The target is a ClpX-type ZB domain-containing protein from Victivallales, possibly just one domain of it, with this sequence: MEKRICEACHTATEDTFLTVGERENVCLECATKMANEAKAENRELEITDENGDAWFLCTWCEELFPESELRKEADLGHLCDRCIAAIHSRGERLSLEY

We start from this 77-residue minibinder: NSERRELAERLRFLVRLGRAFGFPADVDLSLSDDDFIRSVDRFVRANGPRVLSSKNRPQRVIMKAMMPILSRARALQ

Co-folded model of the target and the binder:
């Protein structure tokens, strides 16, 4: 197993690496922090993986997921499957689009 | 007319969801569409800054979702 060095925190990890804006080779933990900081400042921040696929925060849990693992709700935004299940378990139904 | 009905139903959904997650919106769900929209608008104006700065993430998310709906409803008046 080969670990890679995160360009933001300089920690070696085998986790997913992302491009966050213009910063390449950012680990998932740092990318998540950067995404949430940008959200708090109302800044747009493009996050992509090595295949060029876009990643977004789940609005409810604030974790990053590739767009393919998210569903869009008209008023809540991007939601991951776990958060959709949590909302549905409270008896409310979401209007989801893919 | 039908757009205003749709906005009211989206707000009713968000109020119900908020109550399920402990969001204390003291708003009567049985009001007419217009009275309901006005009551939600009053609630958001009174409580927005407090809720948006709270540590309760579901409440922040729900409050943020209500704001553009209310903005559109005001524009339709």
């Amino acid at each position: 197993m080969e670990k890679r060095i995160c360009e933001a925190c300089h920690t070696a990890t085998e986790d997913t690496f992302l491009t966050v804006g213009e910063r390449e080779n950012v680990c998932l933990e740092c990318a998540t922090k950067m995404a949430n900081e940008a959200k708090a400042e109302n800044r747009e921040l493009e996050i992509t993986d090595e295949n060029g696929d876009a990643w977004f925060l789940c609005t409810w849990c604030e974790e990053l997921f590739p767009e393919s693992e998210l569903r869009k709700e008209a008023d809540l935004g991007h939601l991951c499957d776990r958060c959709i299940a949590a909302i549905h378990s409270r008896g409310e139904r979401l209007s989801l689009e893919y | 007319n039908s757009e205003r009905r749709e906005l009211a139903e989206r707000l009713r959904f968000l109020v119900r969801l908020g109550r399920a997650f402990g969001f204390p919106a003291d708003v009567d769900l049985s009001l007419s569409d217009d009275d309901f929209i006005r009551s939600v608008d009053r609630f958001v104006r009174a409580n927005g800054p407090r809720v948006l700065s709270s540590k309760n993430r579901p409440q922040r998310v729900i409050m943020k979702a209500m704001m553009p709906i209310l903005s559109r409803a005001r524009a339709l008046q």

All the structures and binding effects here are computed predictions, and none is an experimental measurement.

Our first variant is F13N. Phe13, on the binder's first helix, rests against the target's Leu94. Predicted affinity decreases. The asparagine finds no lasting partner, and nearby binder Arg16 loses its salt bridge to target Glu92. Probably the ring both covers the leucine and helps hold this stretch of helix in place.

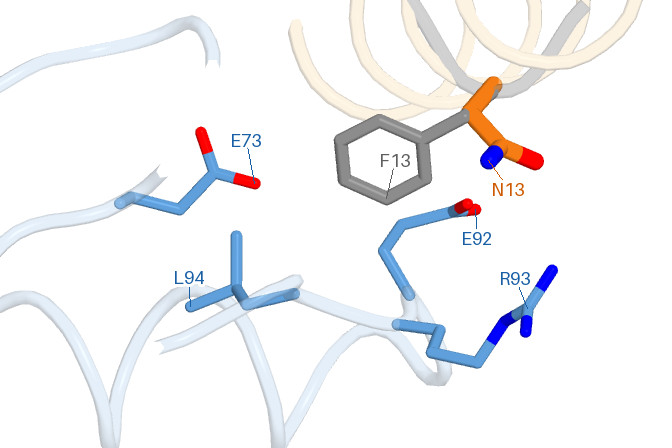
F13N beside target Glu92, Arg93 and Leu94, with the old side chain in gray, the new one in orange and target residues in blue. Throughout, dashed lines are the polar contacts of just the one model drawn; the discussion ignores those that don't recur across predictions.

Next, R16Q+R57K changes two arginines: Arg16, paired with target Glu92, and Arg57 on helix 3, which lies along target Trp60 and Cys61 and pairs with Glu62. This variant scores far below the starting design, and it cannot be placed reliably on the target. Disturbed charge pairing is a plausible cause, though we can't separate the two mutations.

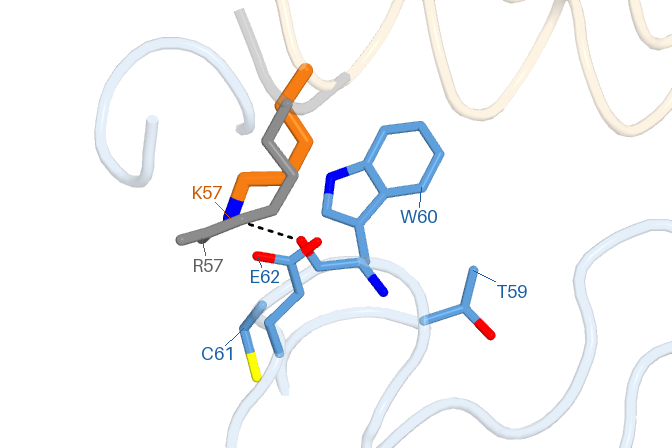
R57K near target Trp60, Cys61 and Glu62.

F21Y adds a hydroxyl to a helix 1 ring that sits against target Trp60, Ile87 and Arg90. Predicted binding is essentially unchanged, so the starting design remains the current lead. The tyrosine keeps Trp60 and Arg90 as partners but lets go of Ile87, suggesting that either ring can serve here.

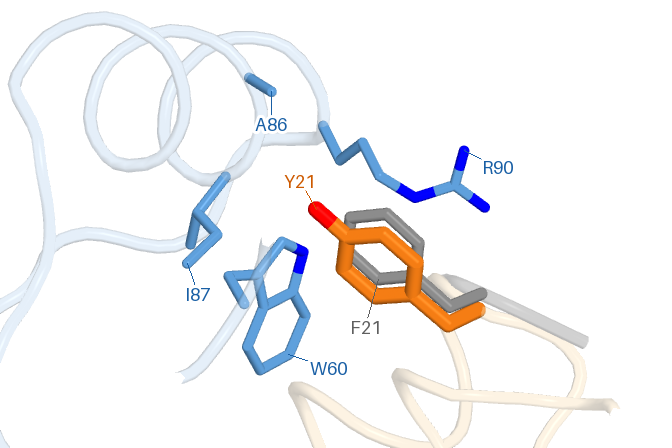
F21Y among target Trp60, Ala86, Ile87 and Arg90.

F21Y+R57L makes that same change and also replaces the arginine that meets target Trp60, Cys61 and Glu62. The pair comes out ahead in the prediction and becomes the current lead. Binder Tyr21 now hydrogen-bonds to target Trp60 and Arg90, and binder Ala20 settles against that arginine. Leu57 gives up the salt bridge but still touches target Cys61 and Glu62. Since F21Y alone is neutral, the leucine appears to make the difference, perhaps by letting the tyrosine seat better.

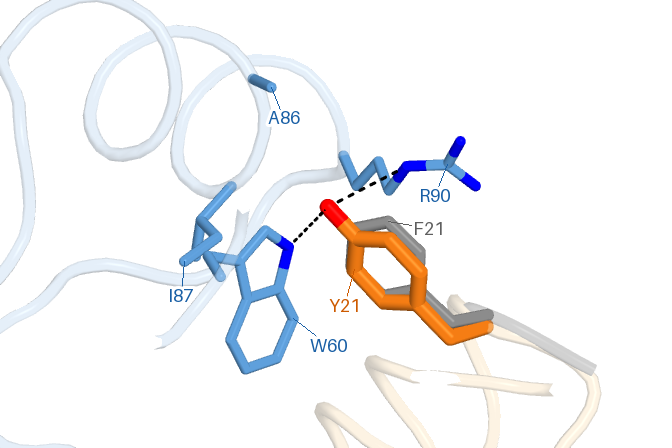
F21Y in the double variant, with target Trp60, Ile87 and Arg90.

With both mutations in place, L57D puts an acid where the leucine touches target Cys61 and Glu62. Predicted affinity decreases sharply. The aspartate makes no stable contact, which is chemically reasonable: it offers little nonpolar surface, and the glutamate would be expected to repel it.

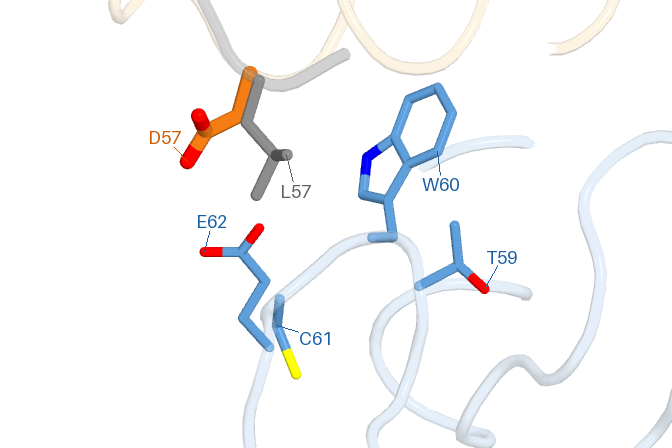
L57D next to target Cys61 and Glu62.

What about R16L? Arg16 lies against target Glu92 and forms a salt bridge with it. The variant is predicted to bind much more weakly than the current lead. The leucine turns to target Leu94 and Tyr98, and binder Leu17 picks up target Ile87. Apparently this extra nonpolar contact can't pay for the lost charge pair.

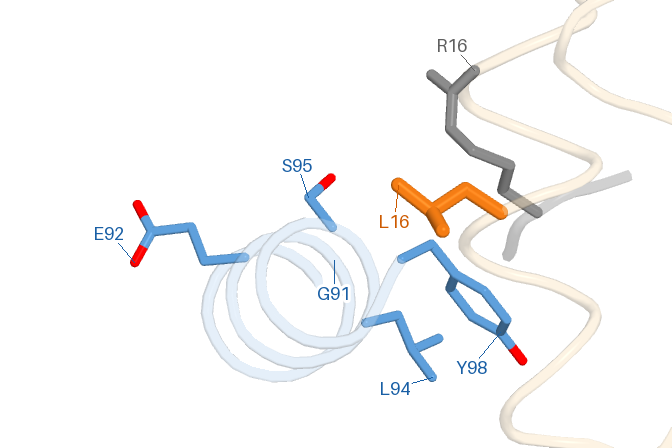
R16L with target Glu92, Leu94 and Tyr98.

Over on helix 3, A65L enlarges an alanine that sits against target Asp75. It comes out far behind in the prediction, with no dependable bound arrangement to inspect. My inference is that the helix passes close to the target here, leaving room for a methyl group and little more.

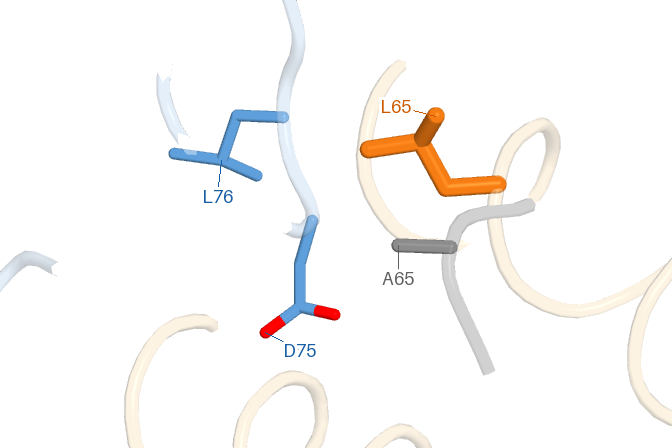
A65L facing target Asp75 and Leu76.

R10N+A65W changes two neighbors of target Asp75: Arg10, which forms a salt bridge to it from helix 1, and again Ala65. This is predicted to weaken binding greatly, and the binder's position becomes uncertain. Asparagine removes a positive charge, while tryptophan brings a large ring into what may be a tight space. Either could be responsible.

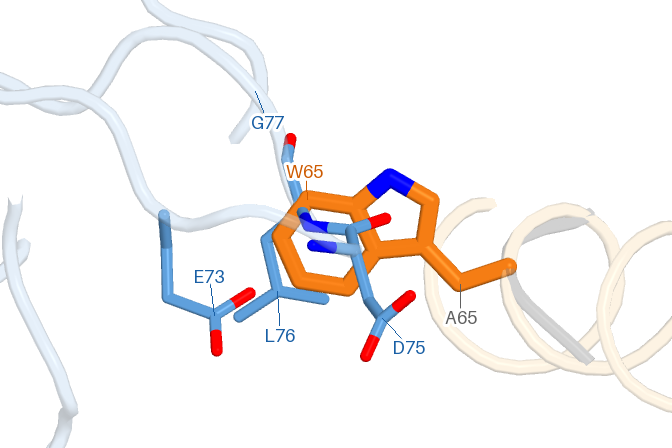
A65W near target Asp75 and Leu76, with the variant superimposed on the earlier design's pose.

Now consider L57K, which puts a positive charge in place of the leucine beside target Cys61 and Glu62. It scores below the current lead. The lysine does form a salt bridge with Glu62, but it leaves Cys61, and binder Arg60 loses its own bridge to that glutamate. We seem to have exchanged one charge pair for another while giving up packing.

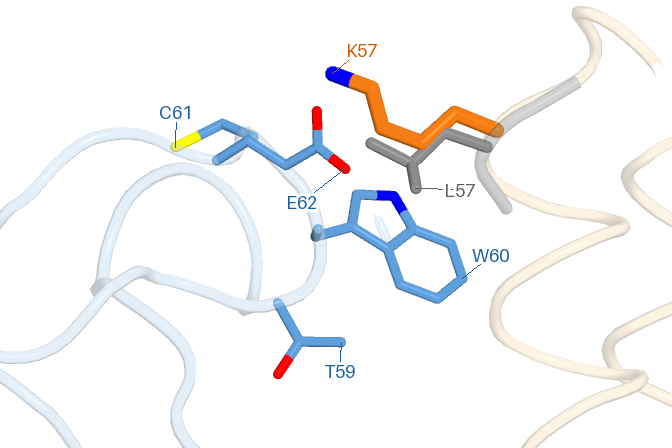
L57K alongside target Trp60, Cys61 and Glu62.

P49R+L57R+S71A restores the original arginine where Leu57 meets target Cys61 and Glu62. It also changes Pro49 on helix 2 and Ser71 on helix 3, neither in regular contact with the target. Predicted affinity decreases by a large margin. Yet Arg57 pairs with Glu62 and hydrogen-bonds to the Cys61 backbone, and binder Arg10 adds packing against target Asp75. The other two positions stay out of the interface, so the contacts don't explain this result.

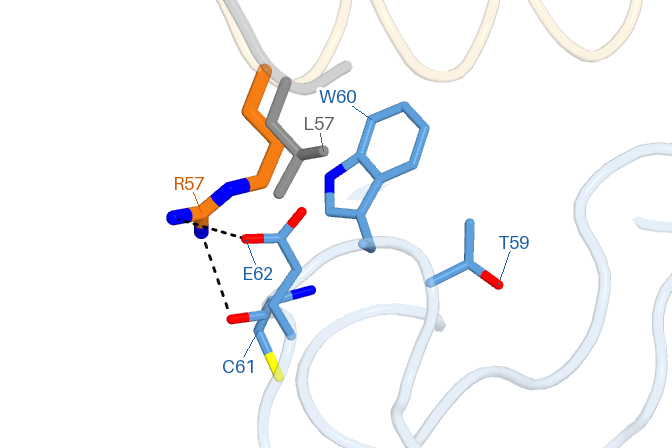
L57R with target Trp60, Cys61 and Glu62.

R60N+A65R in effect moves an arginine along helix 3, from Arg60, which pairs with target Glu62, to the site of Ala65 against target Asp75. The variant scores far below the current lead, and no trustworthy complex emerges. Arginine could complement the aspartate's charge, but it may be too bulky, like leucine and tryptophan. Removing the Glu62 pairing may also contribute.

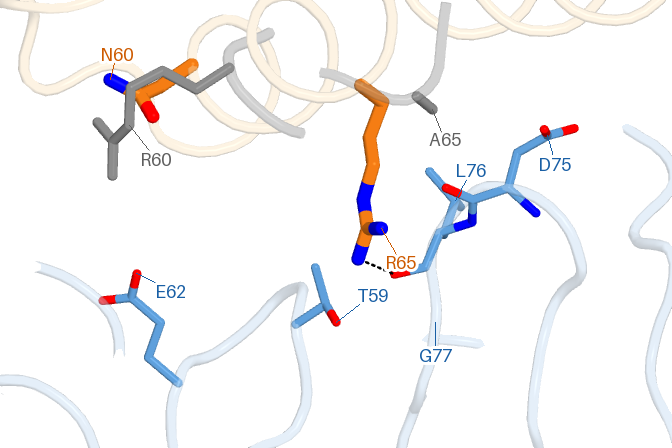
R60N+A65R with target Glu62, Asp75 and Leu76.

In L17V+I62M, both mutations concern the target's Trp60. Leu17 touches it from helix 1, along with target Glu92, and Ile62 touches it from helix 3. The pair is predicted to bind far more weakly. Methionine keeps the tryptophan contact, but valine only grazes its two partners, while binder Leu14 comes against target Asp75 and Leu76. The shorter valine may leave a gap, though the methionine could share the blame.

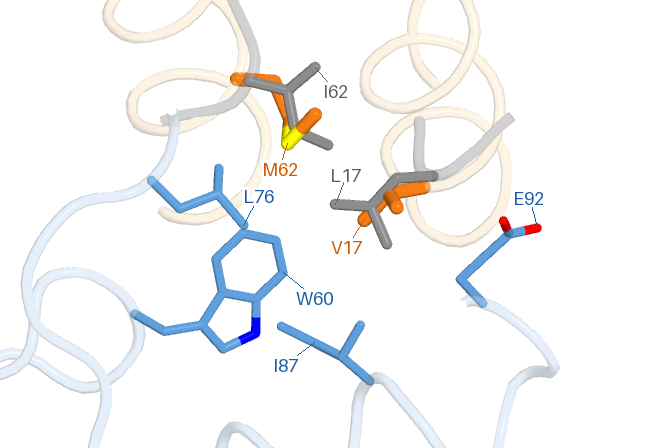
L17V+I62M around target Trp60, Leu76, Ile87 and Glu92.

Then we have L14S+A65R+I69S. Binder Leu14 and Ile69 lightly brush target Leu76 and Asp75, respectively, and Ala65 sits against that same aspartate. In the prediction this comes out far behind, without a well-defined binding geometry. Crowding at position 65 is again a candidate, but trading two hydrophobic side chains for serines might also loosen the binder's own fold.

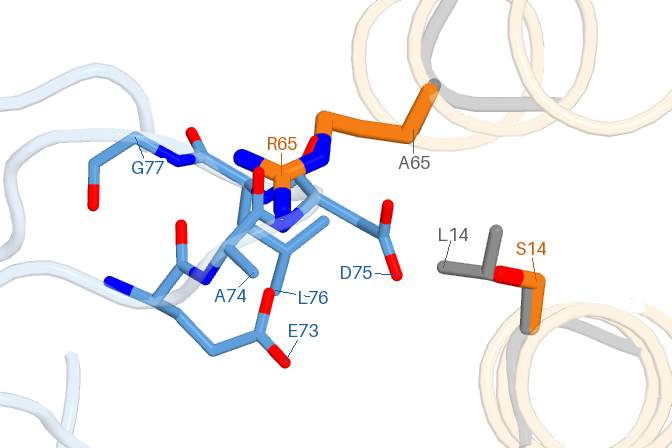
L14S+A65R near target Asp75 and Leu76, with the variant overlaid on the earlier design's pose.

F13Y+L14G+R60K alters the ring on target Leu94, the leucine skimming target Leu76, and the arginine paired with target Glu62. Predicted affinity decreases steeply. The tyrosine only brushes target Glu73 and Ile87, and the glycine and lysine have no consistent partners. Binder Arg16 trades its Glu92 salt bridge for target Tyr98, while binder Leu17 moves from target Trp60 to Leu76. Helix 1 seems to have shifted, though we can't assign that to one mutation.

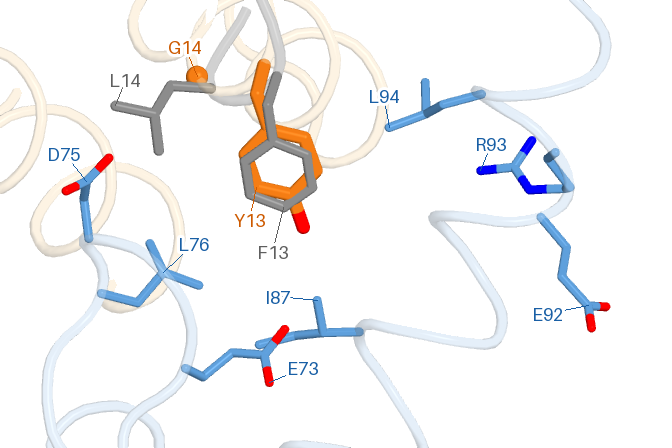
F13Y+L14G with target Glu73, Leu76, Ile87 and Leu94.

Y21L replaces the ring that both lies against and hydrogen-bonds to target Trp60 and Arg90. This mutation is predicted to weaken binding substantially. Leucine still touches both residues, but its side chain can't make the hydrogen bonds. Given that phenylalanine and tyrosine tie in the starting design, the flat aromatic surface probably matters as well.

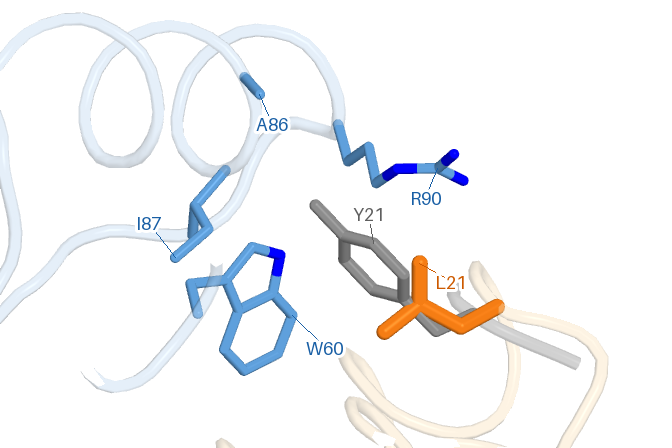
Y21L beside target Trp60, Ile87 and Arg90.

P58H changes another neighbor of target Trp60, a proline in helix 3. Predicted affinity increases, and this becomes the current lead. The histidine keeps the packing and adds hydrogen bonds to the tryptophan, including to its backbone. Binder Leu17 also gains target Leu76 and Ile87, and binder Tyr21 reaches Ile87. The likely advantage is a ring that supplies polar bonds without sacrificing close contact.

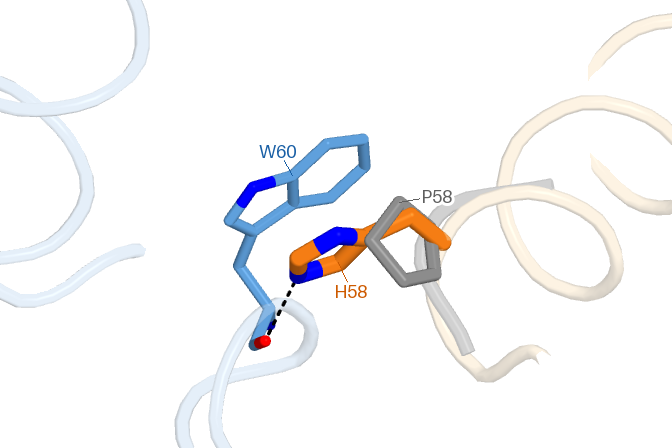
P58H against target Trp60.

On that background, F13Q puts an amide in place of the ring resting on target Leu94. The prediction is about level, and we keep Phe13. The glutamine leaves Leu94 but hydrogen-bonds to the backbone of target Arg93. Being one carbon longer than asparagine may let it reach this compensating partner, although the two amides are tested in different backgrounds.

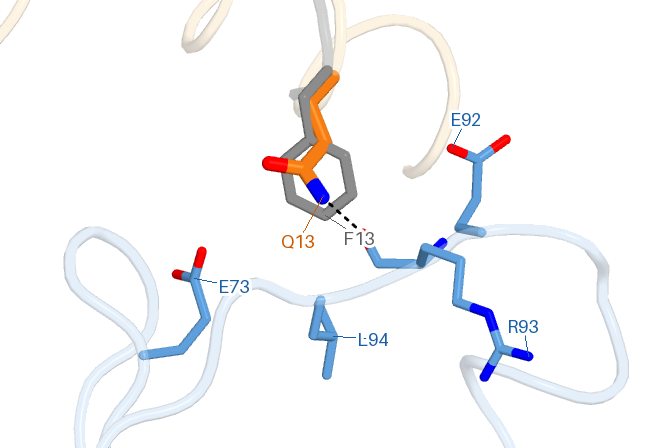
F13Q near target Glu92, Arg93 and Leu94.

R10Q brings glutamine to the helix 1 position that forms a salt bridge with target Asp75. It scores far below the current lead, and the binder no longer docks convincingly. This time the Arg10 change stands alone, so we have better grounds to infer that its charge and reach help anchor the complex.

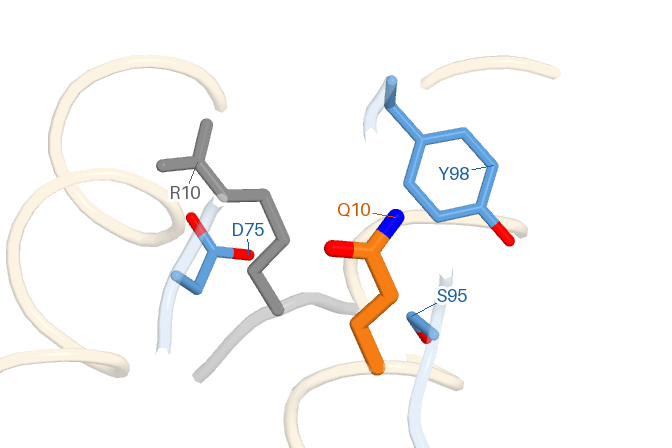
R10Q with target Asp75, Ser95 and Tyr98.

G18M+D26P+P68R changes Gly18 in helix 1, Asp26 in a loop and Pro68 in helix 3, none with a persistent target contact. The variant is predicted to bind more tightly, and all three mutations are kept. Arg68 hydrogen-bonds to the backbone of target Asp75, while Met18 and Pro26 remain outside the interface. Binder Leu17 and Tyr21 lose target Ile87, and binder Val61 loses target Thr59. The new bond may help, as may changes within the binder's fold, but no variant separates these effects.

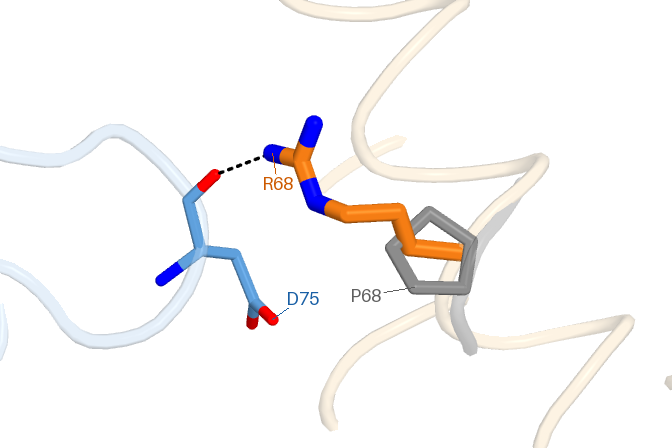
P68R beside target Asp75.

That gives us the best design of the series, G18M+F21Y+D26P+R57L+P58H+P68R. It has a confidently modelled interface and is predicted to bind far more tightly than the starting design. Here is its sequence: NSERRELAERLRFLVRLMRAYGFPAPVDLSLSDDDFIRSVDRFVRANGPRVLSSKNLHQRVIMKAMMRILSRARALQ

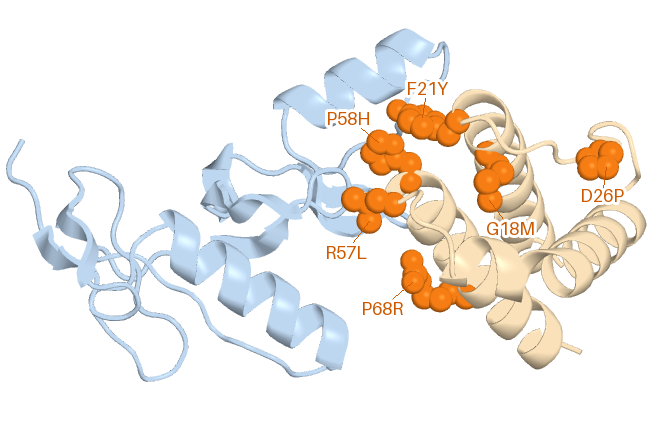
The final complex, with the target in pale blue, the binder in pale orange and side chains that differ from the start as orange spheres.

So what does this target want from a binder? The predictions favor surrounding its Trp60 with side chains that fit closely: the binder's nonpolar Val61 and Ile62, together with Tyr21 and His58, rings that can also hydrogen-bond. Binder Ala20 and Tyr21 engage target Arg90, and binder Leu17 lies against target Leu76 and Glu92.

They also favor arginines at binder positions 10 and 16, paired with target Asp75 and Glu92. Near Asp75, position 65 does best as a small alanine, with Arg68 a possible aid. Beside target Glu62, leucine at position 57 is preferred to the charged residues tried, so an acidic neighbor doesn't always call for a salt bridge. Position 13 can use either phenylalanine's packing or glutamine's hydrogen bond.

What the predictions discourage is removing either anchoring arginine, adding bulk at 65, placing an acid at 57 or asparagine at 13, and giving up the ring at 21. Shortening binder Leu14 or Leu17 also looks risky, though we see those mutations only in combination with others.